The starting design is an antibody Fv modelled against a bacterial DUF6429 domain-containing protein, of which the sequence here may be a single domain. It sits on a mostly helical surface, with the VH loops making most of the contacts.

Target sequence: MDEQDIDTDRIDEAVLALMFLTLHDLDRTSGTCRAWKTFDWDALGRLYEGGLINNPVGKAKSVVLTSAGRERCERLFHGLFCARRKASV

Starting design: VH: QVQLQQSGPRLVRPSQTLSLTCAISGDSLTSLYFFLSWIRQSPSRGLEWLGRTITKADGRNYYAVSVKSRITVNPDTSRNQFTLQLNSVTPEDTALYYCARLKRLSKDSRYFQYWGQGTLVTVSS VL: QSALTQPASVSGSPGQSITISCTGTSSDVGNKNSVSWYQQHPDKAPKVLLYDVSKRPSGVSSRFSGSKSGNTASLTISGLQAEDQADYHCSSYAGDRTFVFGGGTKLTVL

Modelled complex:
Amino acid sequence: MDEQDIDTDRIDEAVLALMFLTLHDLDRTSGTCRAWKTFDWDALGRLYEGGLINNPVGKAKSVVLTSAGRERCERLFHGLFCARRKASV
Amino acid sequence: QVQLQQSGPRLVRPSQTLSLTCAISGDSLTSLYFFLSWIRQSPSRGLEWLGRTITKADGRNYYAVSVKSRITVNPDTSRNQFTLQLNSVTPEDTALYYCARLKRLSKDSRYFQYWGQGTLVTVSS
Amino acid sequence: QSALTQPASVSGSPGQSITISCTGTSSDVGNKNSVSWYQQHPDKAPKVLLYDVSKRPSGVSSRFSGSKSGNTASLTISGLQAEDQADYHCSSYAGDRTFVFGGGTKLTVL
């Protein structure tokens, strides 16, 4: 691994994007919601320090996405995993 | 490739506010967030970490105890920029100021991956 | 006063190996692998050489290596070259999101 650095930014984008698949318990007042947190702990730690999720440490199977985290989660998921049709001729 | 470009005044009078800007360019589209630190260098104290903030998301700021009563770091996400403000400066704040990207890999693995070119700020009357 | 102790200067001849030490506490150095090293040429910004004690980012020569024993981390430069003449700084993540630096070491290549 010394000759090829791991791109943790891309890892964290993938983790946050995949949280889309388990979004639940939307809080309409705060704009936050939850997602399952079964991912690499270091990626979760970076997302937490980055302000995109709340503290992932605990017994719950899910983590709270901040309002910014939810918005980016939705954008990343659609950007990475949804195909777009070309405009009609 | 990420580059950090600094700007700001080079002479500040005692009791005034020092204000510096750090602009991020290059591959910023791939970043969810950007941990940015300010670090200064002087002959008497060497390199001294001042604080950390985050672009692109509401995040927590952390400041060194030595400056936390006087320092503010403000992100400008629309411009991929950060602004350092240090209030009530004295001649002891004369230093070469750097912004740097803090790379966190794990809980204990953190280092300053990219550095700006530096801005020498002199505080004198 | 620096939280990490480095020698003020070190010298060596081209082709030799030199080692720069960085000594801290068990919480800064001994108990975790959080030491990084930076090279700074005159009038230039620091540039990372090593992180996590011994890991090199892409583009850094394998002549730079790192190790740790007890509370002391070491940077070794092998095959010394004229362009290695610079200041060298160690840093550690001290926990609770704070960082400490050594006082710096001026390397002279003779």
């Amino acid at each position: 691994m010394d000759e090829q650095d791991i791109d943790t930014d891309r890892i964290d984008e993938a983790v946050l994007a995949l949280m889309f698949l388990t979004l639940h318990d939307l809080d309409r007042t705060s704009g936050t919601c939850r997602a399952w947190k079964t991912f690499d702990w270091d990626a979760l730690g970076r997302l937490y320090e980055g302000g995109l999720i709340n503290n992932p440490v605990g017994k719950a199977k899910s983590v709270v996405l901040t309002s910014a985290g939810r918005e980016r989660c939705e954008r990343l998921f659609h950007g990475l995993f949804c195909a777009r049709r070309k405009a009609s001729v | 490739q990420v580059q950090l470009q600094q700007s700001g005044p080079r002479l500040v009078r005692p009791s005034q506010t020092l204000s510096l800007t750090c602009a991020i360019s290059g591959d910023s589209l791939t970043s969810l967030y950007f941990f940015l630190s300010w670090i200064r260098q002087s002959p008497s104290r060497g390199l001294e970490w001042l604080g950390r903030t985050i672009t692109k998301a509401d995040g927590r700021n952390y400041y060194a105890v030595s400056v936390k009563s006087r320092i503010t770091v403000n992100p400008d996400t629309s411009r991929n920029q950060f602004t350092l403000q240090l209030n009530s400066v004295t001649p002891e704040d004369t230093a070469l100021y750097y912004c740097a990207r803090l790379k966190r890999l794990s809980k204990d693995s953190r280092y300053f991956q990219y550095w700006g070119q530096g801005t020498l700020v002199t505080v004198s009357s | 006063q620096s939280a990490l102790t480095q020698p003020a200067s070190v010298s060596g001849s081209p082709g030799q190996s030199i080692t720069i030490s960085c000594t801290g506490t068990s919480s800064d150095v001994g108990n975790k692998n959080s030491v990084s090293w930076y090279q700074q040429h005159p009038d230039k910004a620091p540039k990372v050489l090593l992180y996590d004690v011994s890991k090199r980012p892409s583009g850094v020569s394998s002549r730079f290596s790192g190790s740790k024993s007890g509370n002391t981390a070491s940077l070794t430069i092998s095959g010394l070259q004229a362009e290695d003449q610079a200041d060298y700084h160690c840093s550690s993540y001290a926990g609770d999101r704070t960082f400490v630096f050594g006082g710096g070491t001026k390397l002279t290549v003779l």

The structures and outcomes below are all predictions from a model, and none has been checked by experiment. Numbering runs sequentially along each chain instead of following an antibody scheme. Binder residues are labelled VH or VL, and residues without a chain label belong to the target.

In CDR-H1, VH Leu32 lies against a patch that includes the target's Leu16, Leu52 and Leu76, while VH Tyr33 hydrogen-bonds to Asp12. VH Phe35 and VH Ile54 cover Gly50. Next to it, the target's Glu49 forms salt bridges with VH Arg52, VH Arg104, VH Arg110 and VL Arg97. From CDR-H3, VH Arg101 and VH Lys103 pair with Asp9. Each design is built on, and compared with, the best one so far, which I'll call the incumbent.

The first design puts asparagine in place of VH Lys56, in CDR-H2, and is predicted to strengthen binding. The lysine only grazes the target's Arg72, whereas the asparagine hydrogen-bonds to the backbone of Gly50. A short, neutral amide plausibly suits this spot because it reaches the exposed backbone without bringing a positive charge near an arginine. This becomes the incumbent.

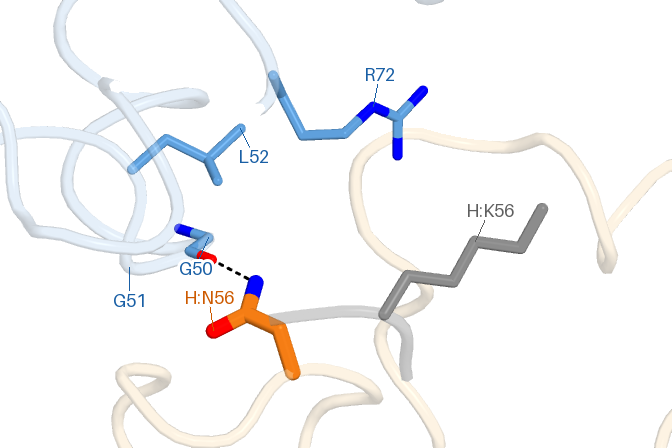
Asparagine (orange) in place of VH Lys56 (gray), with target residues Gly50, Gly51, Leu52 and Arg72 in blue. The close-ups each come from a single predicted structure, whose polar contacts are dashed; the text counts only contacts that most of the models share.

Arginine in place of VH Phe35, in CDR-H1, is predicted to be neutral. The ring's contact with Glu49 gives way to a salt bridge with that residue and a hydrogen bond to the Arg46 backbone. However, VH Ile54 shifts from Gly50 to Glu49, and VH Asn56 loses its bond to Gly50. The gains and losses seem to cancel, so the phenylalanine stays.

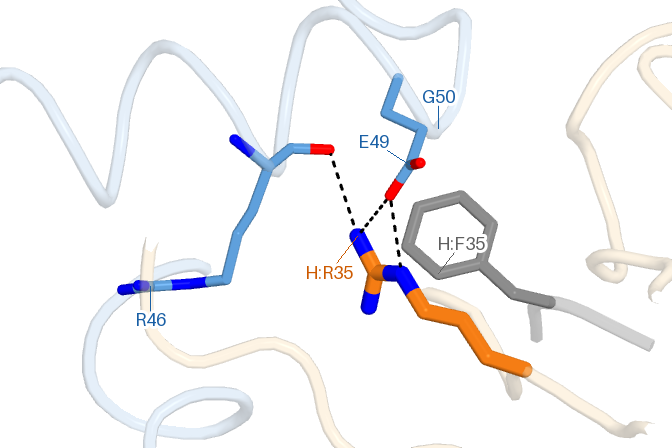
Arginine in place of VH Phe35, beside the target's Arg46, Glu49 and Gly50.

The next design has tyrosine in place of both VH Ile54 and VH Leu105, and it ranks far lower. In the incumbent, the isoleucine rests against Gly50 and the leucine's backbone hydrogen-bonds to Arg46. The variant cannot be placed reliably on the target, so its contacts are unknown. Crowding by the larger rings is a reasonable guess, but the blame can't be divided between them. Neither is kept.

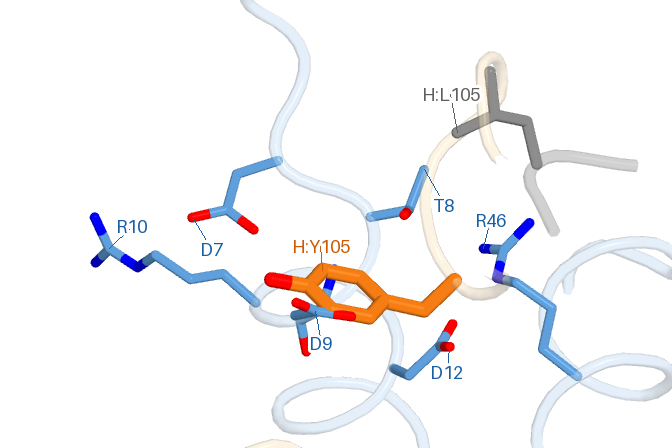
Tyrosine in place of VH Leu105, overlaid on the incumbent's pose near the target's Thr8, Asp9, Asp12 and Arg46.

With glutamate in place of VH Arg101, in CDR-H3, the predicted effect is negative. The salt bridge to Asp9 disappears, the glutamate finds no lasting partner, and nearby VH Lys103 loses its hydrogen bond to Thr8. Reversing the charge probably turns attraction into repulsion along this acidic stretch of helix. The incumbent keeps its arginine.

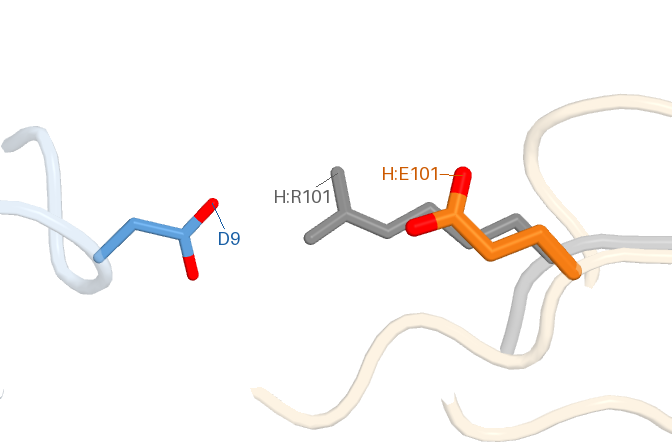
Glutamate in place of VH Arg101, shown with the target's Asp9.

Serine in place of VH Leu105, in the same loop, is computed to be unfavorable and is dropped. The leucine bonds to Arg46 through its backbone, which serine could do in principle, yet the variant's pose is uncertain. The contacts don't explain this result, though the leucine side chain may help hold the loop in shape.

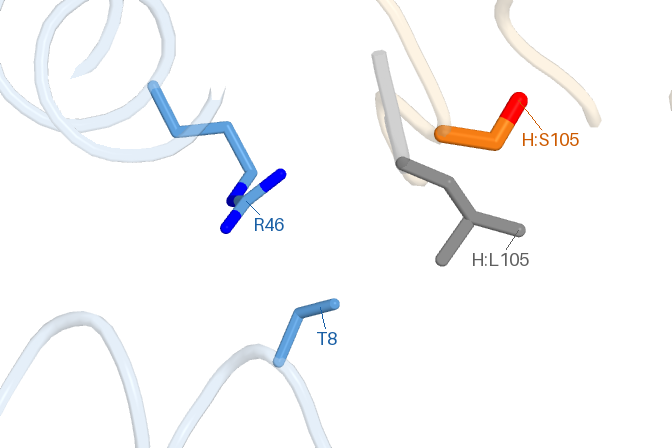
Serine in place of VH Leu105, with the target's Thr8 and Arg46.

Leucine in place of VH Asp58, in CDR-H2, is predicted to weaken binding greatly. The aspartate lies against Gly51, while the leucine variant has no dependable pose to inspect. Aspartate often stabilizes tight turns, so a bulkier, nonpolar replacement might distort the loop or fit poorly against the target. The incumbent stands.

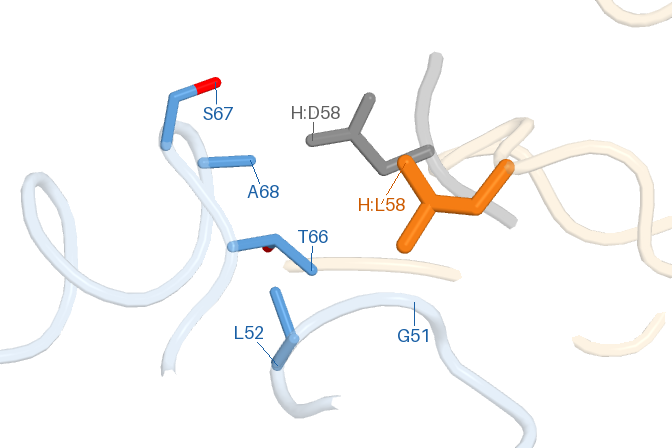
Leucine in place of VH Asp58, superimposed on the incumbent's pose near the target's Gly51, Leu52, Thr66 and Ala68.

Combining lysine in place of VH Arg52 with leucine in place of VH Arg60 is predicted to be strongly deleterious. Of these CDR-H2 arginines, the first forms a salt bridge with Glu49, and the second leans on Tyr48 and hydrogen-bonds to its backbone. No trustworthy arrangement emerges for the variant. Lysine keeps the charge but lacks arginine's broad hydrogen-bonding head, and leucine has no polar group, so either could be responsible. Both are discarded.

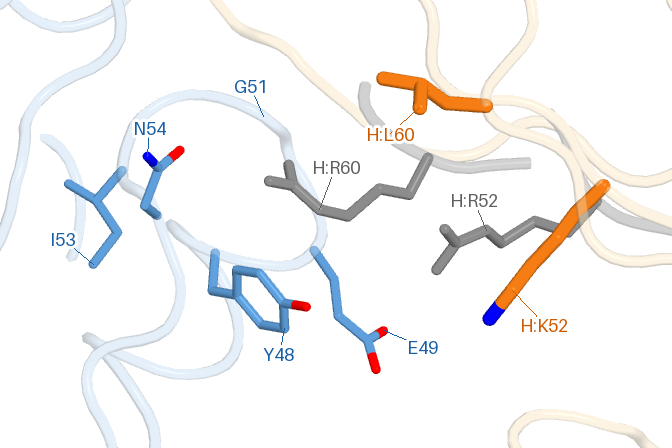
Lysine in place of VH Arg52 and leucine in place of VH Arg60, laid onto the incumbent's pose by the target's Tyr48, Glu49 and Gly51.

A design with asparagine in place of VL Arg97, in CDR-L3, ranks higher. Although this arginine pairs with Glu49 in the starting design, it makes only marginal contact in the incumbent, and the same is true of the asparagine. That leaves no clear explanation in the contacts. Perhaps removing an underused positive charge eases repulsion among the arginines around Glu49. The mutation is carried forward.

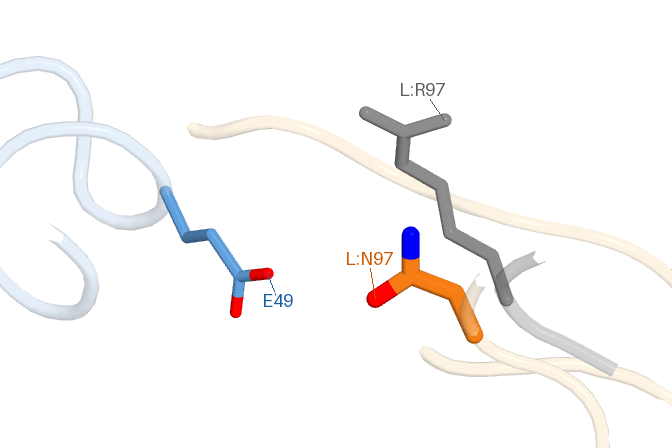
Asparagine in place of VL Arg97, near the target's Glu49.

Valine in place of VH Ile54 is computed to be favorable. Both side chains touch Gly50, but with valine, VH Phe35 also reaches Gly50 and VH Asp58 settles against Gly51 and Thr66. In exchange, VH Tyr33 loses contact with Leu47 and VH Arg60 loses its hydrogen bond to Tyr48. Trimming one carbon may let the neighboring residues fit more closely over the target's glycines. Valine joins the incumbent.

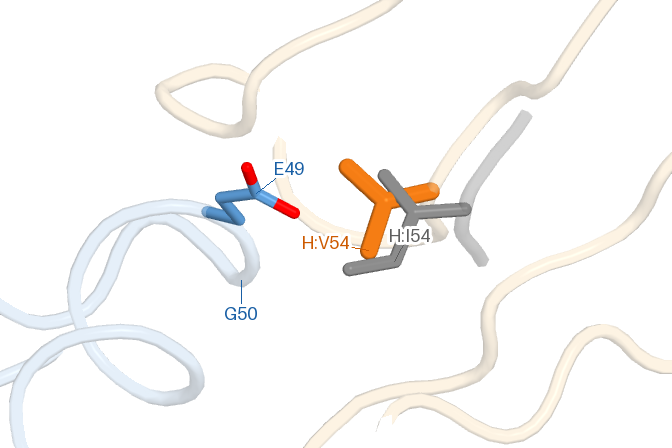
Valine in place of VH Ile54, next to the target's Glu49 and Gly50.

Lysine in place of VH Phe35 is predicted to weaken binding. The ring covers Glu49 and Gly50, whereas the lysine contacts just Glu49 and forms a salt bridge with it. Meanwhile VH Arg52 loses its own bridge to Glu49, VH Tyr33 leaves Leu52 and VH Asp58 leaves Gly51, although VH Arg60 regains a bond to the Tyr48 backbone. As with arginine here, the new charge pair appears to come at the expense of existing contacts. Phenylalanine is retained.

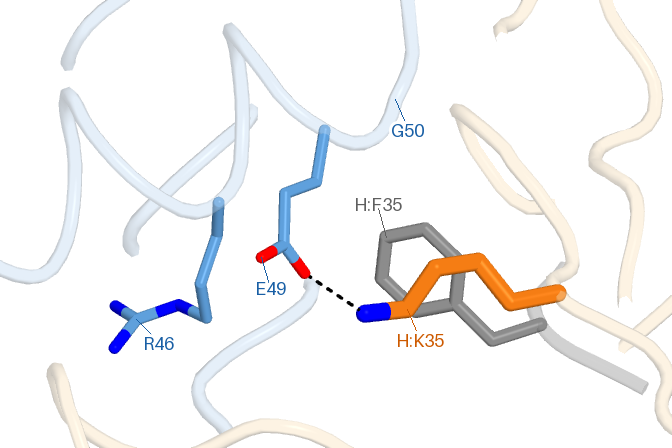
Lysine in place of VH Phe35, with the target's Arg46, Glu49 and Gly50.

For glycine in place of VH Thr30 together with asparagine in place of VH Arg60, the predicted effect is negative. In CDR-H1, the threonine's contact with Asp9 is exchanged for a bond from the glycine backbone to Arg72. The asparagine keeps the arginine's main-chain hydrogen bond with Glu49 but no longer lies along Tyr48 and Glu49, and VH Asp58 loses Thr66. VH Tyr33 does recover Leu47. Reduced packing or a floppier CDR-H1 could each account for the result, and neither mutation is adopted.

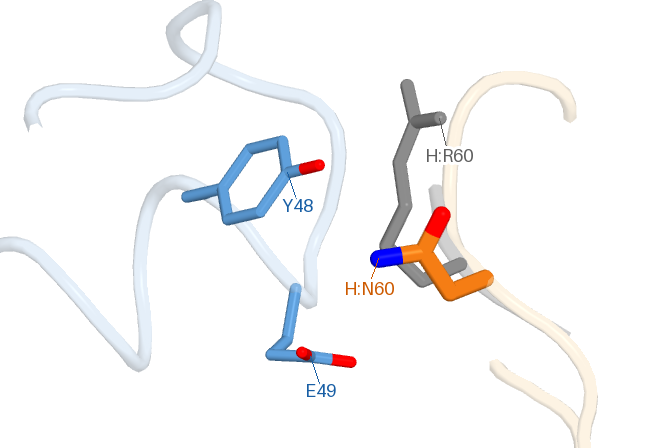
Asparagine in place of VH Arg60, beside the target's Tyr48 and Glu49.

Glutamate in place of VL Ser58, in CDR-L2, ranks about level with the incumbent. The serine hydrogen-bonds to Asp5 through both backbone and side chain, while the glutamate hardly reaches it. Bonds to this loop near the start of the target chain may be worth little because it is flexible and exposed to water. Serine stays.

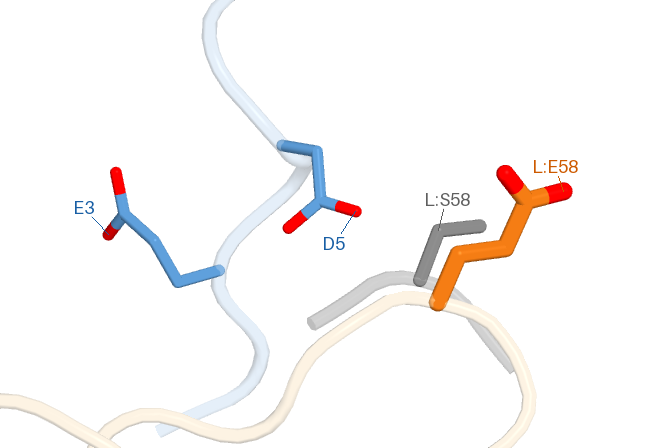
Glutamate in place of VL Ser58, near the target's Glu3 and Asp5.

Methionine in place of VH Leu32 is predicted to be neutral. It preserves the contacts with Asp12, Glu13 and Leu52, adds Leu16, and meets Arg72 through a backbone hydrogen bond instead of packing. VH Tyr33 also picks up Leu47, and VH Asn56 bonds to Arg72. The extra contacts bring no clear advantage, which suggests that either hydrophobic side chain fills this patch adequately. The incumbent is unchanged.

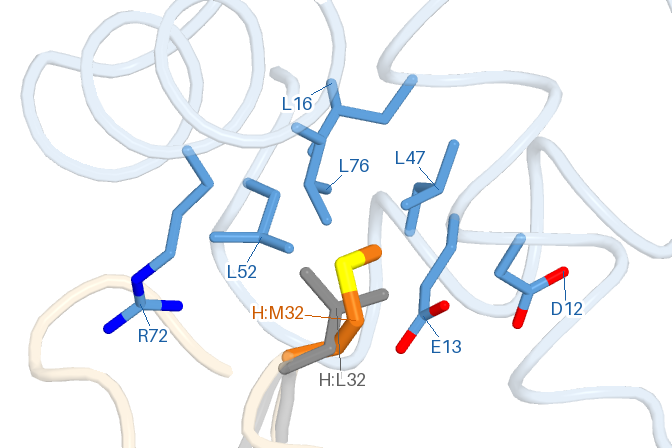
Methionine in place of VH Leu32, among the target's Asp12, Glu13, Leu16, Leu52 and Arg72.

One position along, alanine in place of VH Tyr33 is computed to be unfavorable. The tyrosine spans Arg46, Gly50 and Leu52 and hydrogen-bonds to Asp12, while alanine touches only Gly50. A methyl group presumably cannot replace either the ring's broad surface or its polar tip, though this design doesn't tell us which matters more. Tyrosine is kept.

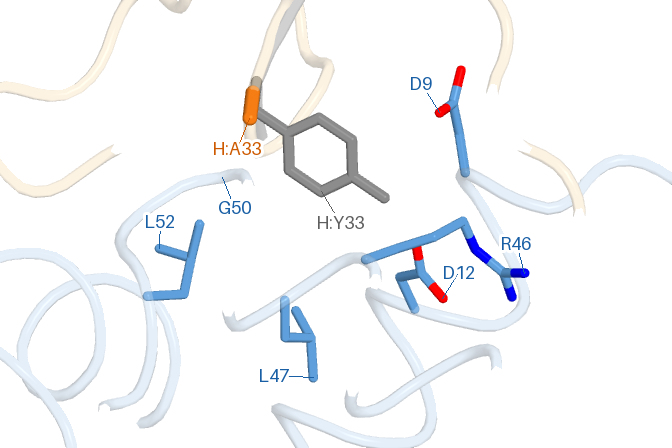
Alanine in place of VH Tyr33, with the target's Asp12, Arg46, Gly50 and Leu52.

A design with glutamine in place of VH Arg52 and isoleucine in place of VH Val54 ranks much lower. The salt bridge to Glu49 dwindles to a glancing contact. The isoleucine still meets Gly50, but VH Asp58 loses Thr66. Isoleucine has already ranked below valine on its own, so the reversion probably contributes. The missing charge is a likely further cost, although no design isolates it. Both mutations are left behind.

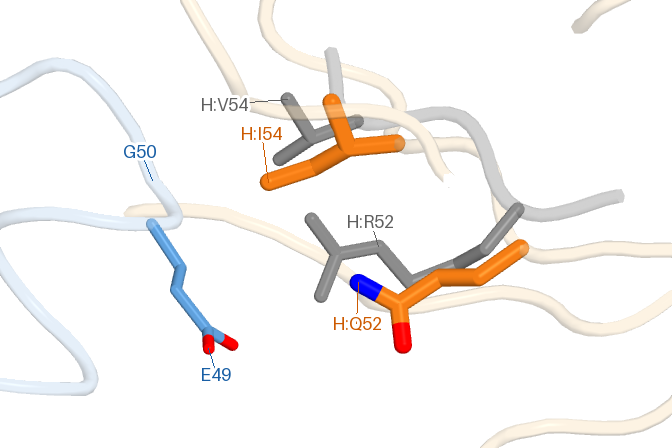
Glutamine in place of VH Arg52 and isoleucine in place of VH Val54, by the target's Glu49 and Gly50.

Asparagine in place of VH Ser31, paired with tyrosine in place of VL Lys32, is predicted to be beneficial. Where the serine's backbone bonds to Arg72, the asparagine hydrogen-bonds to Glu13. The VH Thr30 backbone gains a bond to Arg75, and VH Asn56 adds contact with Gly51 and a bond to Arg72. Some packing is lost, between VH Leu32 and Arg72 and between VH Tyr33 and Leu52. The richer polar network may explain the gain. Neither lysine nor tyrosine at the CDR-L1 position holds a steady contact with the target, but an indirect contribution can't be excluded. Both mutations enter the incumbent.

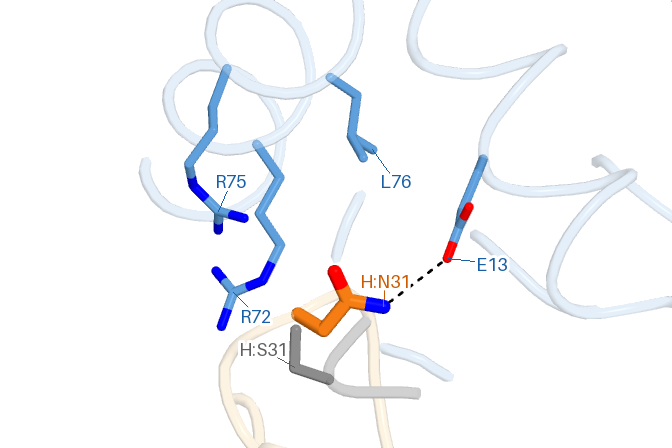
Asparagine in place of VH Ser31, near the target's Glu13, Arg72, Arg75 and Leu76.

With histidine in place of VH Arg60 and lysine in place of VL Ser54, predicted binding is essentially unchanged. Histidine reproduces the arginine's packing against Tyr48 and Glu49, along with the main-chain bond to Glu49. The CDR-L2 position has no persistent target contact either way. This suggests that covering the surface matters more than charge at VH position 60, though the paired mutation limits that inference. Neither is taken up.

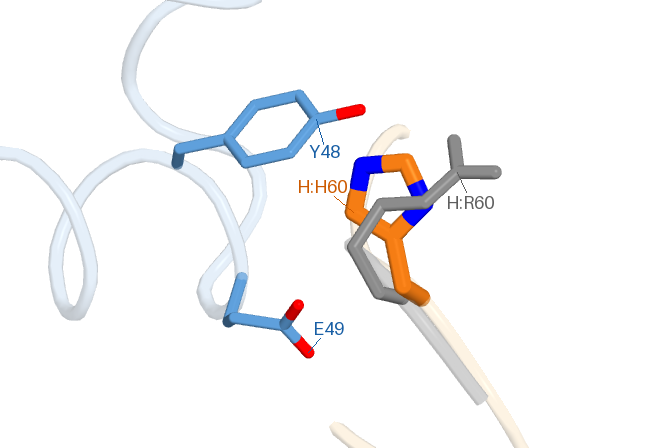
Histidine in place of VH Arg60, alongside the target's Tyr48 and Glu49.

The best design overall therefore carries asparagine in place of VH Ser31, VH Lys56 and VL Arg97, valine in place of VH Ile54, and tyrosine in place of VL Lys32. It ranks far higher than the starting design, and its interface is predicted with confidence.

Final design: VH: QVQLQQSGPRLVRPSQTLSLTCAISGDSLTNLYFFLSWIRQSPSRGLEWLGRTVTNADGRNYYAVSVKSRITVNPDTSRNQFTLQLNSVTPEDTALYYCARLKRLSKDSRYFQYWGQGTLVTVSS VL: QSALTQPASVSGSPGQSITISCTGTSSDVGNYNSVSWYQQHPDKAPKVLLYDVSKRPSGVSSRFSGSKSGNTASLTISGLQAEDQADYHCSSYAGDNTFVFGGGTKLTVL

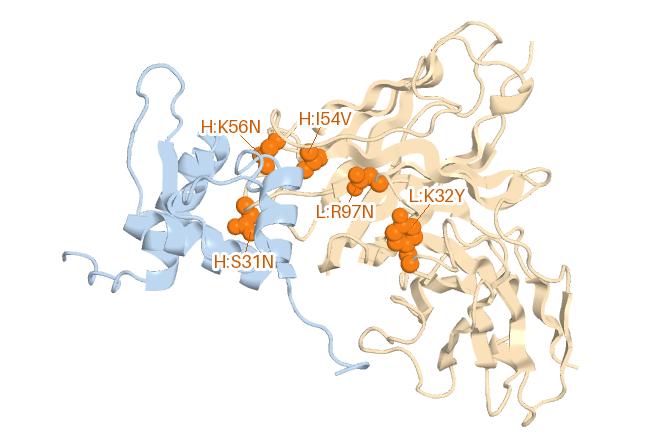
The whole final complex, with the target in pale blue, the binder in pale orange and side chains that differ from the start as orange spheres.

For this target, the predictions favor a binder led by VH, with positive charge placed where it has a clear acidic partner. That means VH Arg101 and VH Lys103 at Asp9, and VH Arg52 and VH Arg104 at Glu49, although only VH Arg101 is probed alone. In CDR-H1, they favor a medium-sized hydrophobic residue at VH position 32, tyrosine at 33 to reach Asp12, and phenylalanine at 35, where arginine does about as well. Over the target's Gly50 and Gly51, the preference is for compact side chains: VH Val54, VH Asn56 and VH Asp58. VH position 60 seems to need enough surface to cover Tyr48 and Glu49, and VH Leu105 is best left in place. VH Asn31, facing Glu13, is favored in combination with VL Tyr32.

The predictions argue against an acid opposite Asp9, extra bulk over the glycines, and removing the ring of VH Tyr33. They also give no reward for crowding more positive charge around Glu49, where a neutral amide is preferred at VL position 97 and a new salt bridge from VH position 35 comes with the loss of neighboring contacts.